Side-chain substitutions in a nanobody designed against a tetracyclin repressor-like C-terminal domain-containing protein

Target sequence: MAIRKAARSTDDGSRRAGRPPDTTLEQRVLREARAELVSAGVDAFSLTATLRRARVGNSGFYRRWSSAQELIIDAFASIATWPEVPDLGDLRQELRLLVEAFDRPDAWAGLQILFTFAGQAARHPDLYTRVQQQVIVPGNQRVVAVFERACARGEFPRSADPKGLAAAFIGALTVVEQWSSGPGDGLDIGVDSVLATFVALADGVTPPDAG

Starting nanobody (VHH) sequence: EVQLLESGGGLVQAGDSLRLSCAASGRTDDIYIMGWFRQAPGKEREFVAAIIWSSGSPYYADSVKGRFTISRDNAKNTVYLQMNSLKPEDTAIYYCAADGNFILANFVKPEAWDYWGQGTQVTVSS

Predicted structure:
């Protein structure tokens, strides 16, 4: 599924060239920071190149961010997160929403960048900790909430750990995407198999005589 | 920009069925998701159902699950809402909605949607 292009201003009624407002400045810097993370990674991230592409001077940058590290954290938060899933009363629907969110181009790119960065954690220990606390954990908690609701509805045994289920679901989605992204020799498995597996696990552990 | 035109509303008896249609026109190649909301008198507009345009994956509010079915016809750029076993509580103006963004974090909220139809009245008498 292609990401929707930014809405184009039809001519004459829209802002045109010139220095945009401060809120627009923030959006420009974040956009260029995401592009820099995709092209250069964390190891080679250049604040100078990012600000040049965003057309933002140092004073504009430091009004909002105290460092390149703070910008990188905000850039990760803007691309590498799980959506809040509304309570639809139904595990299958809620997991399908997560699968739909995962199976989009920018969400996958964000996960790839995060996994690559996890492999670089020894070189960036403070940044790694901050990204875990401010991006990864809050995103994963949204997936946990889906499984907490399913457990509360009795769709899993009382002994089930919603955090463990969420970790397994996230891990399975990541692995099958990697397998399906390779040259045509993969296991021929995709995100729908993960969804079906977790729904089947819920069905299989629900006691038939529970009432 | 996208224009949405609903049709198929009317007055029916409790237990009856009704099928709503929503035809999309304009720049429909940007549509990612389409859906239905409804607004009963004195109440806020509430989510009914949505469908992902590319995959056809449907999503339903708990109050209509099992009774309503959302579907699409790609050739006609049209989404349908089949409403079975109608109840007086289903009485509302039904609005078609569309959005070109990726899946929104909370698509059950009306403010998350860019494009809206004018609405079609559904009245279910007891």
């Amino acid at each position: 599924m292609a990401i929707r292009k930014a809405a184009r201003s039809t001519d004459d009624g829209s802002r045109r060239a010139g220095r945009p407002p401060d809120t627009t400045l923030e959006q420009r810097v974040l956009r260029e920071a995401r592009a820099e993370l995709v092209s250069a990674g964390v190891d080679a991230f250049s604040l100078t190149a990012t600000l040049r592409r965003a057309r933002v001077g140092n004073s504009g940058f430091y009004r909002r961010w105290s460092s390149a590290q703070e910008l990188i954290i905000d850039a990760f938060a803007s691309i590498a997160t799980w959506p809040e899933v509304p309570d639809l009363g139904d595990l299958r629907q809620e997991l399908r929403l997560l699968v739909e969110a995962f199976d989009r181009p920018d969400a996958w790119a964000g996960l790839q960048i995060l996994f690559t960065f996890a492999g670089q954690a020894a070189r960036h220990p403070d940044l790694y900790t901050r990204v875990q606390q401010q991006v990864i954990v809050p995103g994963n908690q949204r997936v946990v909430a889906v499984f907490e609701r399913a457990c509360a509805r009795g769709e899993f045994p009382r002994s089930a750990d919603p955090k463990g289920l969420a970790a397994a679901f996230i891990g399975a989605l990541t692995v099958v995407e990697q397998w399906s992204s390779g040259p045509g020799d993969g296991l021929d498995i995709g995100v729908d198999s993960v969804l079906a597996t977790f729904v089947a696990l819920a069905d299989g552990v629900t006691p038939p005589d529970a009432g | 920009e996208v224009q949405l035109l609903e049709s198929g509303g009317g007055l029916v008896q409790a237990g009856d069925s009704l099928r709503l249609s929503c035809a999309a026109s304009g720049r429909t190649d940007d549509i990612y998701i389409m859906g239905w909301f409804r607004q009963a008198p004195g109440k806020e507009r509430e989510f009914v159902a949505a469908i992902i345009w590319s995959s056809g994956s449907p999503y339903y509010a708990d109050s209509v699950k099992g009774r309503f079915t959302i579907s699409r016809d790609n050739a006609k750029n049209t989404v349908y809402l089949q409403m079975n076993s109608l109840k007086p509580e289903d009485t509302a103006i039904y609005y078609c909605a569309a959005d070109g963004n990726f899946i929104l974090a909370n698509f059950v909220k009306p403010e998350a949607w860019d494009y809206w139809g004018q609405g079609t009245q559904v009245t279910v008498s007891s």

Residues were numbered sequentially along each chain, not by an antibody scheme. The site on the target comprised a helical face bearing Gln93, Arg96, Leu97 and Glu100, and the neighboring loop around Pro86. In the starting binder, Ser55 and Ser57 of CDR2 hydrogen-bonded to target Glu100, Tyr59 lay across target Gln93, Arg96 and Leu97, and the backbone of framework Tyr60 bonded to target Gln93. From CDR3, Phe102 met target Ala101 and Arg104, Ile103 met target Leu97 and Glu100, and Phe107 and Val108 rested on target Leu97 and Pro86, respectively.

All structures and outcomes described here were predicted by computation, and none was checked by experiment. Each candidate was made by substitution in the template, meaning the best binder design up to that point.

The candidate p.Ser57Asn/p.Leu104Pro was assessed as a predicted gain. Binder Asn57 kept the hydrogen bond to target Glu100 and also leaned against target Arg96. In CDR3, Leu104 had lacked a stable partner, whereas Pro104 met target Pro83. The binder shifted, forming backbone hydrogen bonds from Pro58 to target Arg96 and from Ala105 to target Glu84. Its Phe102 moved from target Arg104 to Leu97, and its Tyr59 lost a bond to the target Leu97 backbone. Proline may have stiffened the loop in a useful shape, but neither substitution was isolated. Both were carried forward.

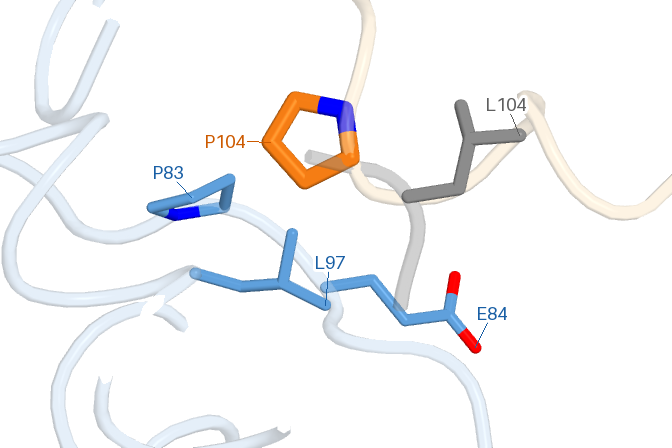
The p.Leu104Pro substitution, with the old side chain gray, the new one orange, and target Pro83, Glu84 and Leu97 blue. Only one of the repeated predictions is pictured each time, with dashes for its possible hydrogen bonds; the description keeps to bonds found in a majority of the models.

The p.Tyr59Leu variant was predicted to bind far worse than the template. The CDR2 tyrosine had spanned target Gln93, Arg96 and Leu97, and with leucine the binder could not be placed reliably. Hydrophobicity alone apparently did not replace a broad ring with a polar tip.

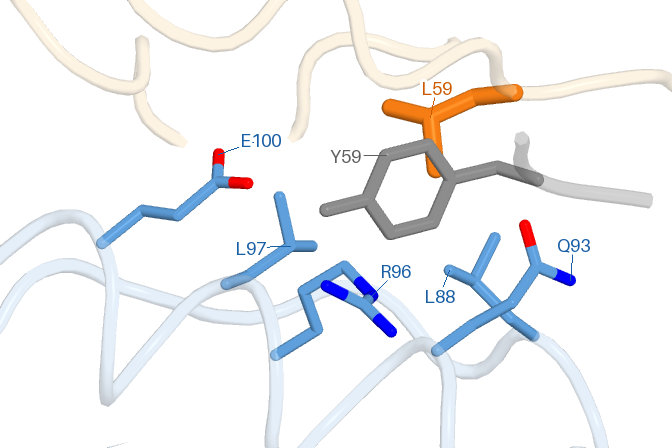
The p.Tyr59Leu substitution beside target Gln93, Arg96, Leu97 and Glu100.

In models of the complex, p.Trp113Tyr bound far less favorably than the template and had no dependable pose. Binder Trp113, late in CDR3, had made no lasting contact with the target, so the contacts did not explain the loss.

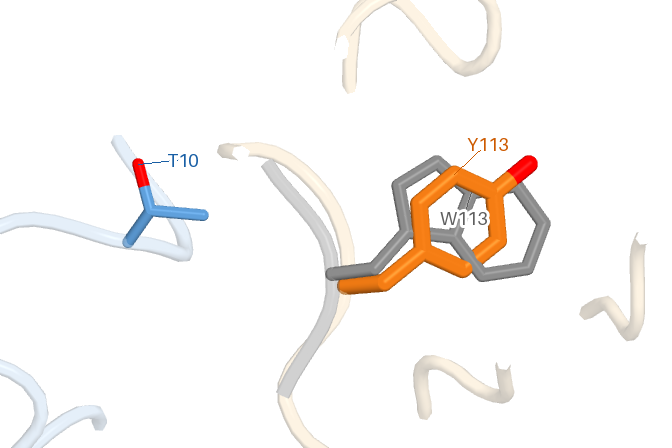
The p.Trp113Tyr substitution near target Thr10, overlaid on the template pose.

For p.Phe107Trp/p.Val108Ile, the computed verdict was a large loss. Both CDR3 residues had rested on target Pro86, with Phe107 also reaching target Leu97, and no convincing arrangement emerged once both were enlarged. The extra bulk may have crowded this nonpolar patch, although either substitution could have been responsible.

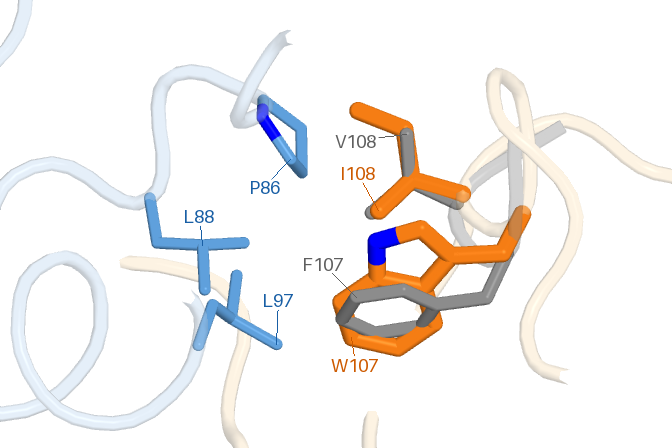
The p.Phe107Trp/p.Val108Ile pair by target Pro86, Leu88 and Leu97, overlaid on the template pose.

The p.Tyr59Arg variant was expected to bind far worse, and its position on the target was uncertain. Arginine replaced the ring covering the helix with a flexible, positively charged chain, plausibly a poor neighbor for target Arg96 and the nonpolar Leu97.

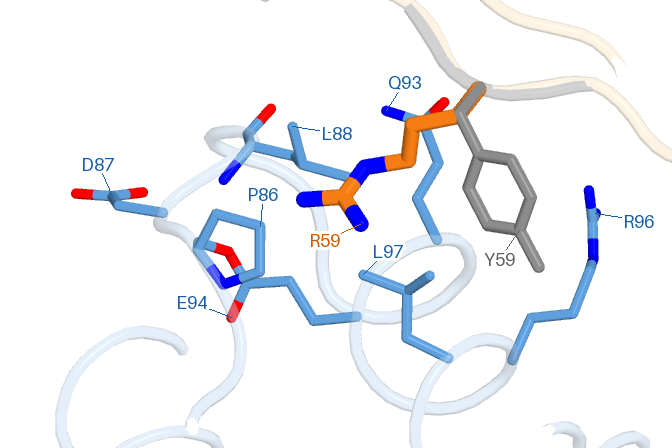
The p.Tyr59Arg substitution by target Gln93, Glu94, Arg96 and Leu97, overlaid on the template pose.

When modelled with the target, p.Tyr59Arg/p.Phe102Arg bound far less favorably than the template. Two aromatic binder residues that had touched target Leu97 became charged, and no reliable pose remained. Because p.Tyr59Arg had been very damaging alone, the effect at position 102 could not be judged.

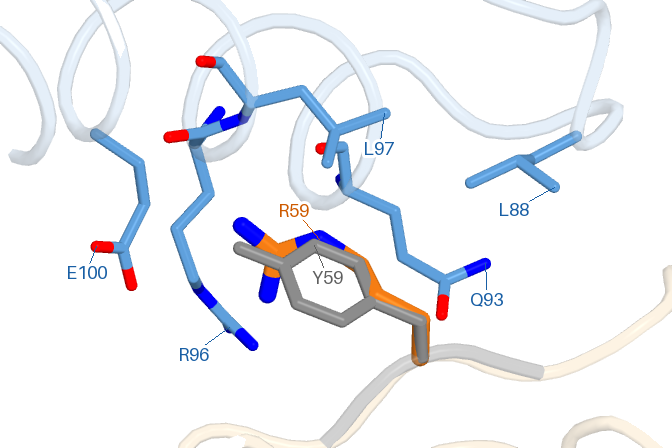
The p.Tyr59Arg substitution of this pair by target Arg96, Leu97 and Glu100, overlaid on the template pose.

Assessment of p.Asn57Ser/p.Pro58Thr returned a large predicted loss. Binder Asn57 had engaged target Arg96 and Glu100, and the Pro58 backbone had bonded to target Arg96, but the candidate could not be positioned with confidence. Removing proline may have loosened CDR2, though this was not separated from the return to serine.

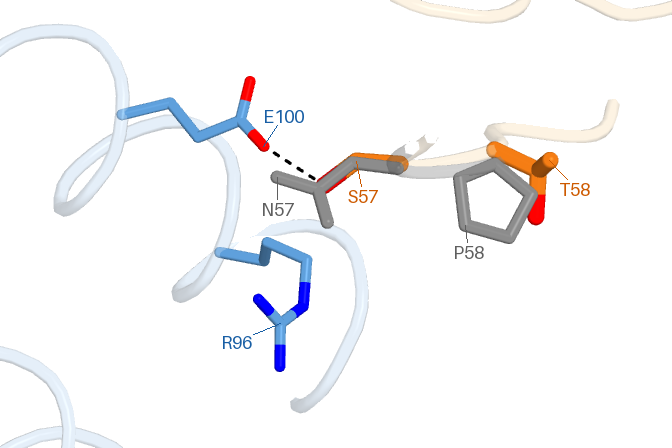
The p.Asn57Ser/p.Pro58Thr pair beside target Arg96 and Glu100.

The p.Tyr59Gln/p.Asn106Tyr variant was computed to bind far worse, with no well-defined pose. Glutamine offered polarity without the ring that had covered the target helix, while Asn106 in CDR3 had only grazed target Ala7. Losing Tyr59 could have sufficed, but a cost from the new tyrosine was not excluded.

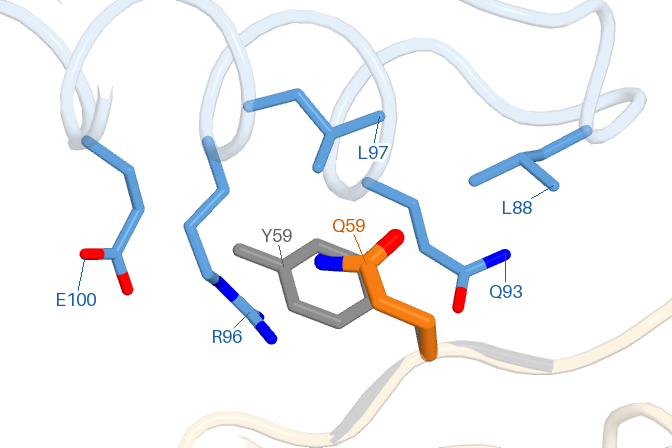
The p.Tyr59Gln substitution by target Gln93, Arg96 and Leu97, overlaid on the template pose.

In the calculations, p.Val108Ala/p.Trp113Tyr bound far less favorably than the template and lacked a trustworthy placement. Alanine shortened a side chain that had rested on target Pro86. However, p.Trp113Tyr had already caused a large loss alone, leaving the importance of binder Val108 unresolved.

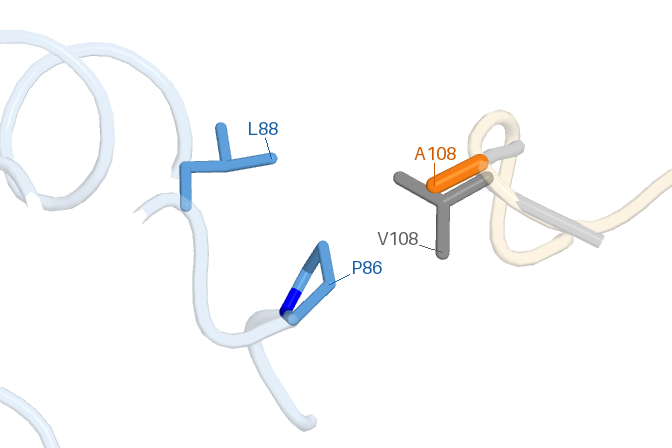
The p.Val108Ala substitution by target Pro86 and Leu88, overlaid on the template pose.

The predicted verdict on p.Pro58Val/p.Gly100Trp was a large loss, and the binding geometry was unresolved. Binder Pro58 had bonded through its backbone to target Arg96, whereas Gly100 in CDR3 had no persistent partner. Proline and glycine both strongly influence backbone shape, so either replacement might have distorted a binding loop.

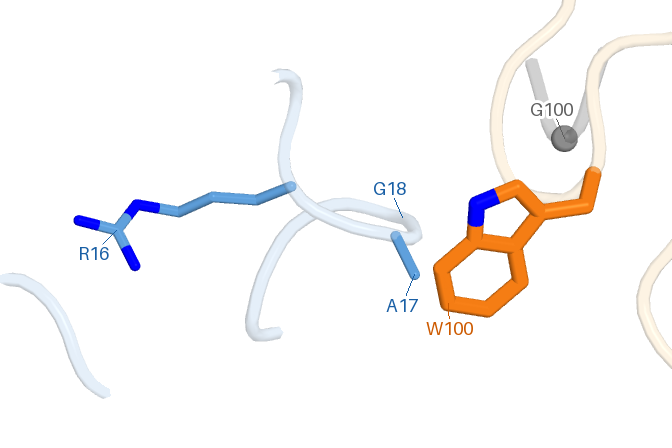
The p.Gly100Trp substitution by target Arg16, Ala17 and Gly18, overlaid on the template pose.

The p.Ala112Ser variant was predicted to bind about as well as the template, which was retained. The pose moved, but neither alanine nor serine at this CDR3 position held a steady contact with the target. The added hydroxyl apparently found nothing useful to engage.

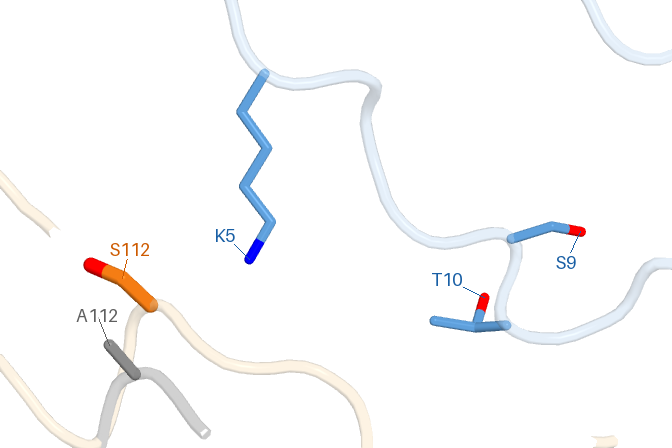
The p.Ala112Ser substitution near target Lys5, Ser9 and Thr10.

In models of the complex, p.Tyr59Arg/p.Asp114Asn bound far less favorably than the template, without a credible pose. Binder Asp114 in CDR3 had no stable target contact, and neutralizing it did not compensate for replacing the tyrosine that lay on the target helix.

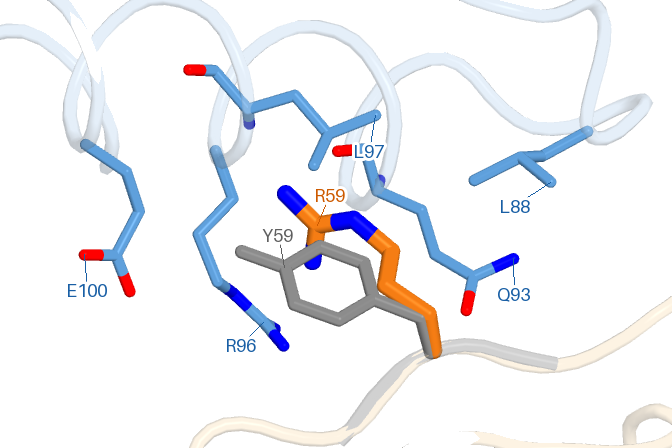
The p.Tyr59Arg substitution by target Leu88, Gln93, Arg96 and Leu97, overlaid on the template pose.

The candidate p.Tyr59His was assessed as a large predicted loss. Although histidine preserved an aromatic ring, the binder again had no secure placement. Its smaller, more polar ring probably could not reproduce the reach of tyrosine across target Gln93, Arg96 and Leu97.

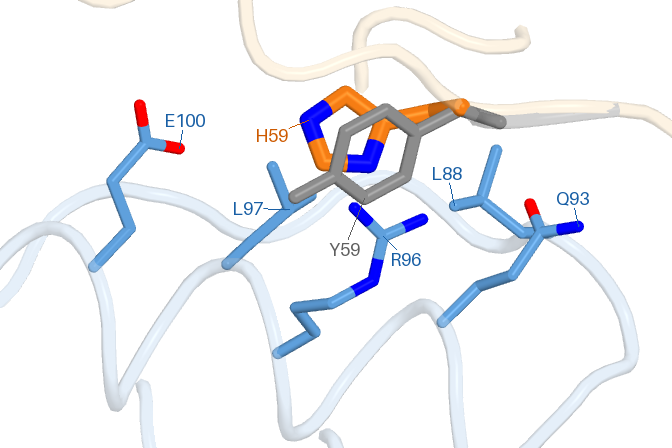
The p.Tyr59His substitution beside target Gln93, Arg96, Leu97 and Glu100.

The p.Phe107Leu variant was predicted to bind better and became the new template. Binder Leu107 kept the contacts with target Pro86 and Leu97 and added target Leu88. As the pose adjusted, binder Tyr59 gained a hydrogen bond to target Glu100. A compact, branched side chain seemed to fit the nonpolar patch between loop and helix better than a flat ring.

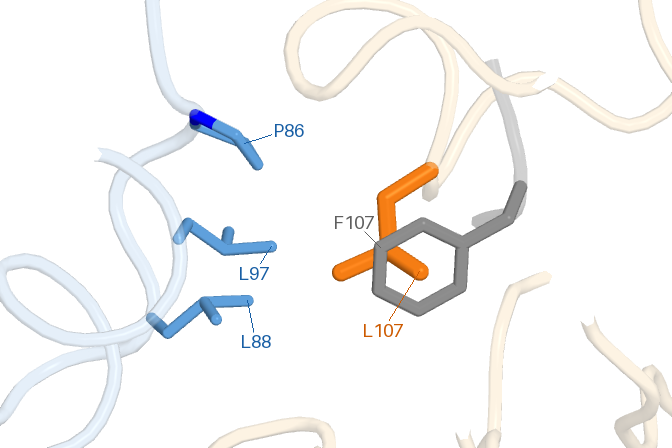
The p.Phe107Leu substitution beside target Pro86, Leu88 and Leu97.

When modelled with the target, p.Ser54Arg/p.Trp113Gln bound about as favorably as the new template and was not adopted. In CDR2, Ser54 had brushed target Asp103, but Arg54 formed no lasting contact despite its complementary charge. The binder Gln113 backbone bonded to target Lys5. In the shifted pose, binder Ser55, Asn57 and Phe102 gained contacts with target Glu100, while Leu107 left target Pro86 and Leu88, changes that may have cancelled out. Tryptophan at position 113 was thus dispensable in this setting.

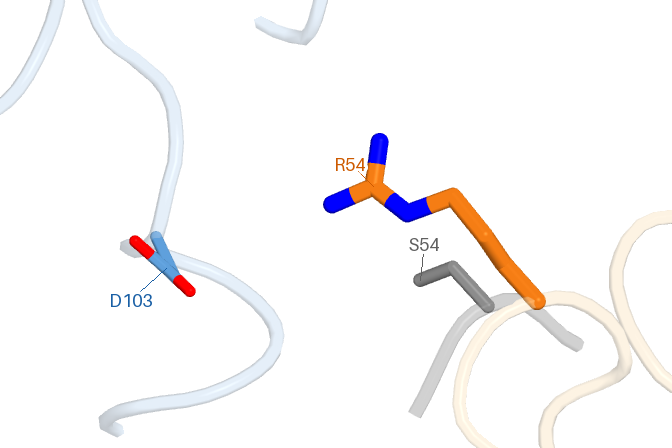
The p.Ser54Arg substitution near target Asp103.

For p.Ala105Ile, the computed verdict was a large loss. This CDR3 residue kept its backbone hydrogen bond to target Glu84 but no longer nestled against it. The binder moved, separating Pro104 from target Pro83, Leu107 from target Leu88, and Phe102 from target Leu97. New contacts of binder Ser55, Phe102 and Ile103 with target Glu100, Arg104 and Leu97, respectively, did not compensate. The bulky, branched isoleucine probably kept CDR3 from settling closely against the target loop.

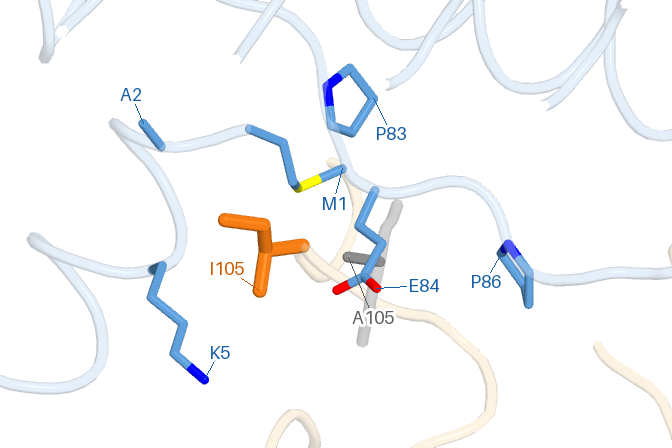
The p.Ala105Ile substitution beside target Pro83, Glu84 and Pro86.

The p.Ser54Gly variant was expected to bind about as well, and the template was unchanged. Only a glancing contact with target Asp103 disappeared, suggesting that this CDR2 side chain contributed little.

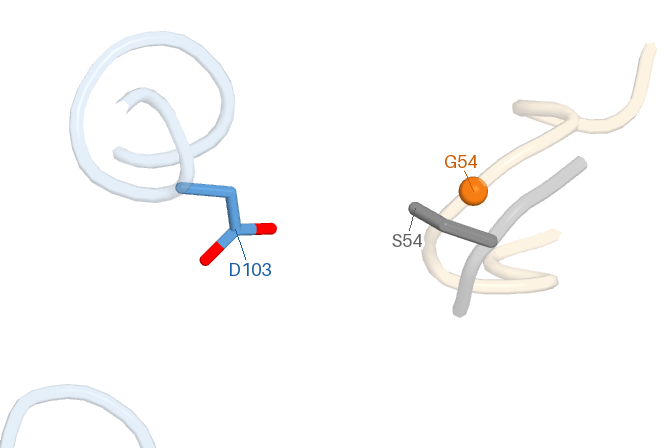
The p.Ser54Gly substitution near target Asp103.

In the calculations, p.Ala105Gly bound about as favorably as the template and was not carried forward. Glycine preserved the backbone hydrogen bond to target Glu84 but gave up the packing against it, and binder Leu107 slipped off target Pro86 as the pose changed. Set beside the isoleucine result, this suggested that small size mattered more than the alanine methyl group.

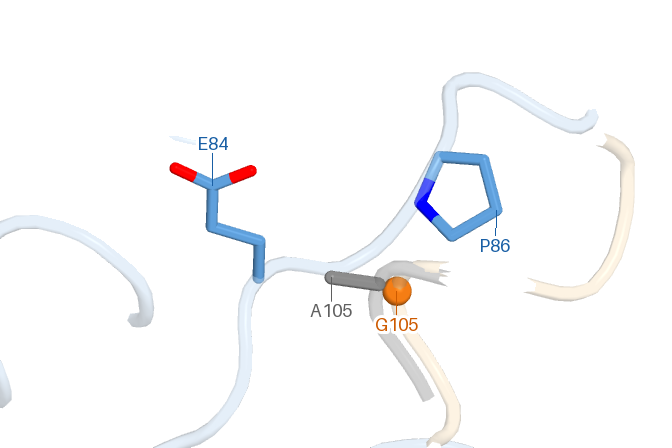
The p.Ala105Gly substitution beside target Glu84 and Pro86.

The best design overall was p.Ser57Asn/p.Leu104Pro/p.Phe107Leu. It was predicted to bind far better than the starting nanobody, although confidence in its modelled interface was only moderate.

Final sequence: EVQLLESGGGLVQAGDSLRLSCAASGRTDDIYIMGWFRQAPGKEREFVAAIIWSSGNPYYADSVKGRFTISRDNAKNTVYLQMNSLKPEDTAIYYCAADGNFIPANLVKPEAWDYWGQGTQVTVSS

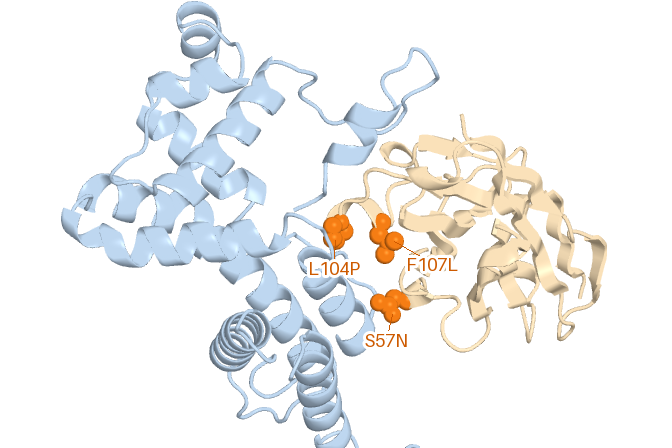
The whole final complex, with the target pale blue, the binder pale orange, and side chains differing from the start as orange spheres.

Taken together, the predictions favored a binder that held both the target helix and the adjoining loop. On the helix they favored tyrosine at binder position 59, lying across target Gln93, Arg96, Leu97 and Glu100 and hydrogen-bonding to the last. A polar Asn57 also bonded to target Glu100, while the nonpolar Ile52 and Phe102 covered target Glu100 and Leu97, respectively. The backbones of binder Pro58 and Tyr60 bonded to target Arg96 and Gln93. Further support came from a salt bridge between binder Lys65 and target Asp90, and a hydrogen bond from binder Asn101 to the backbone of target Gly18.

Along the target loop, the predictions favored compact, mostly nonpolar CDR3 residues: proline at 104 against target Pro83 and Leu97, alanine or glycine at 105 bonding to the target Glu84 backbone, leucine at 107 among target Pro86, Leu88 and Leu97, and valine at 108 on target Pro86. The benefit of Leu107 was isolated, whereas Asn57 and Pro104 were supported only as a pair. Substitutions at binder positions 54 and 112 made little difference. The predictions argued against replacing Tyr59 with leucine, arginine or histidine, against a bulky isoleucine at 105 and, for unexplained reasons, against tyrosine at 113. Less specifically, they disfavored the paired substitutions that removed Pro58 or enlarged positions 107 and 108 together.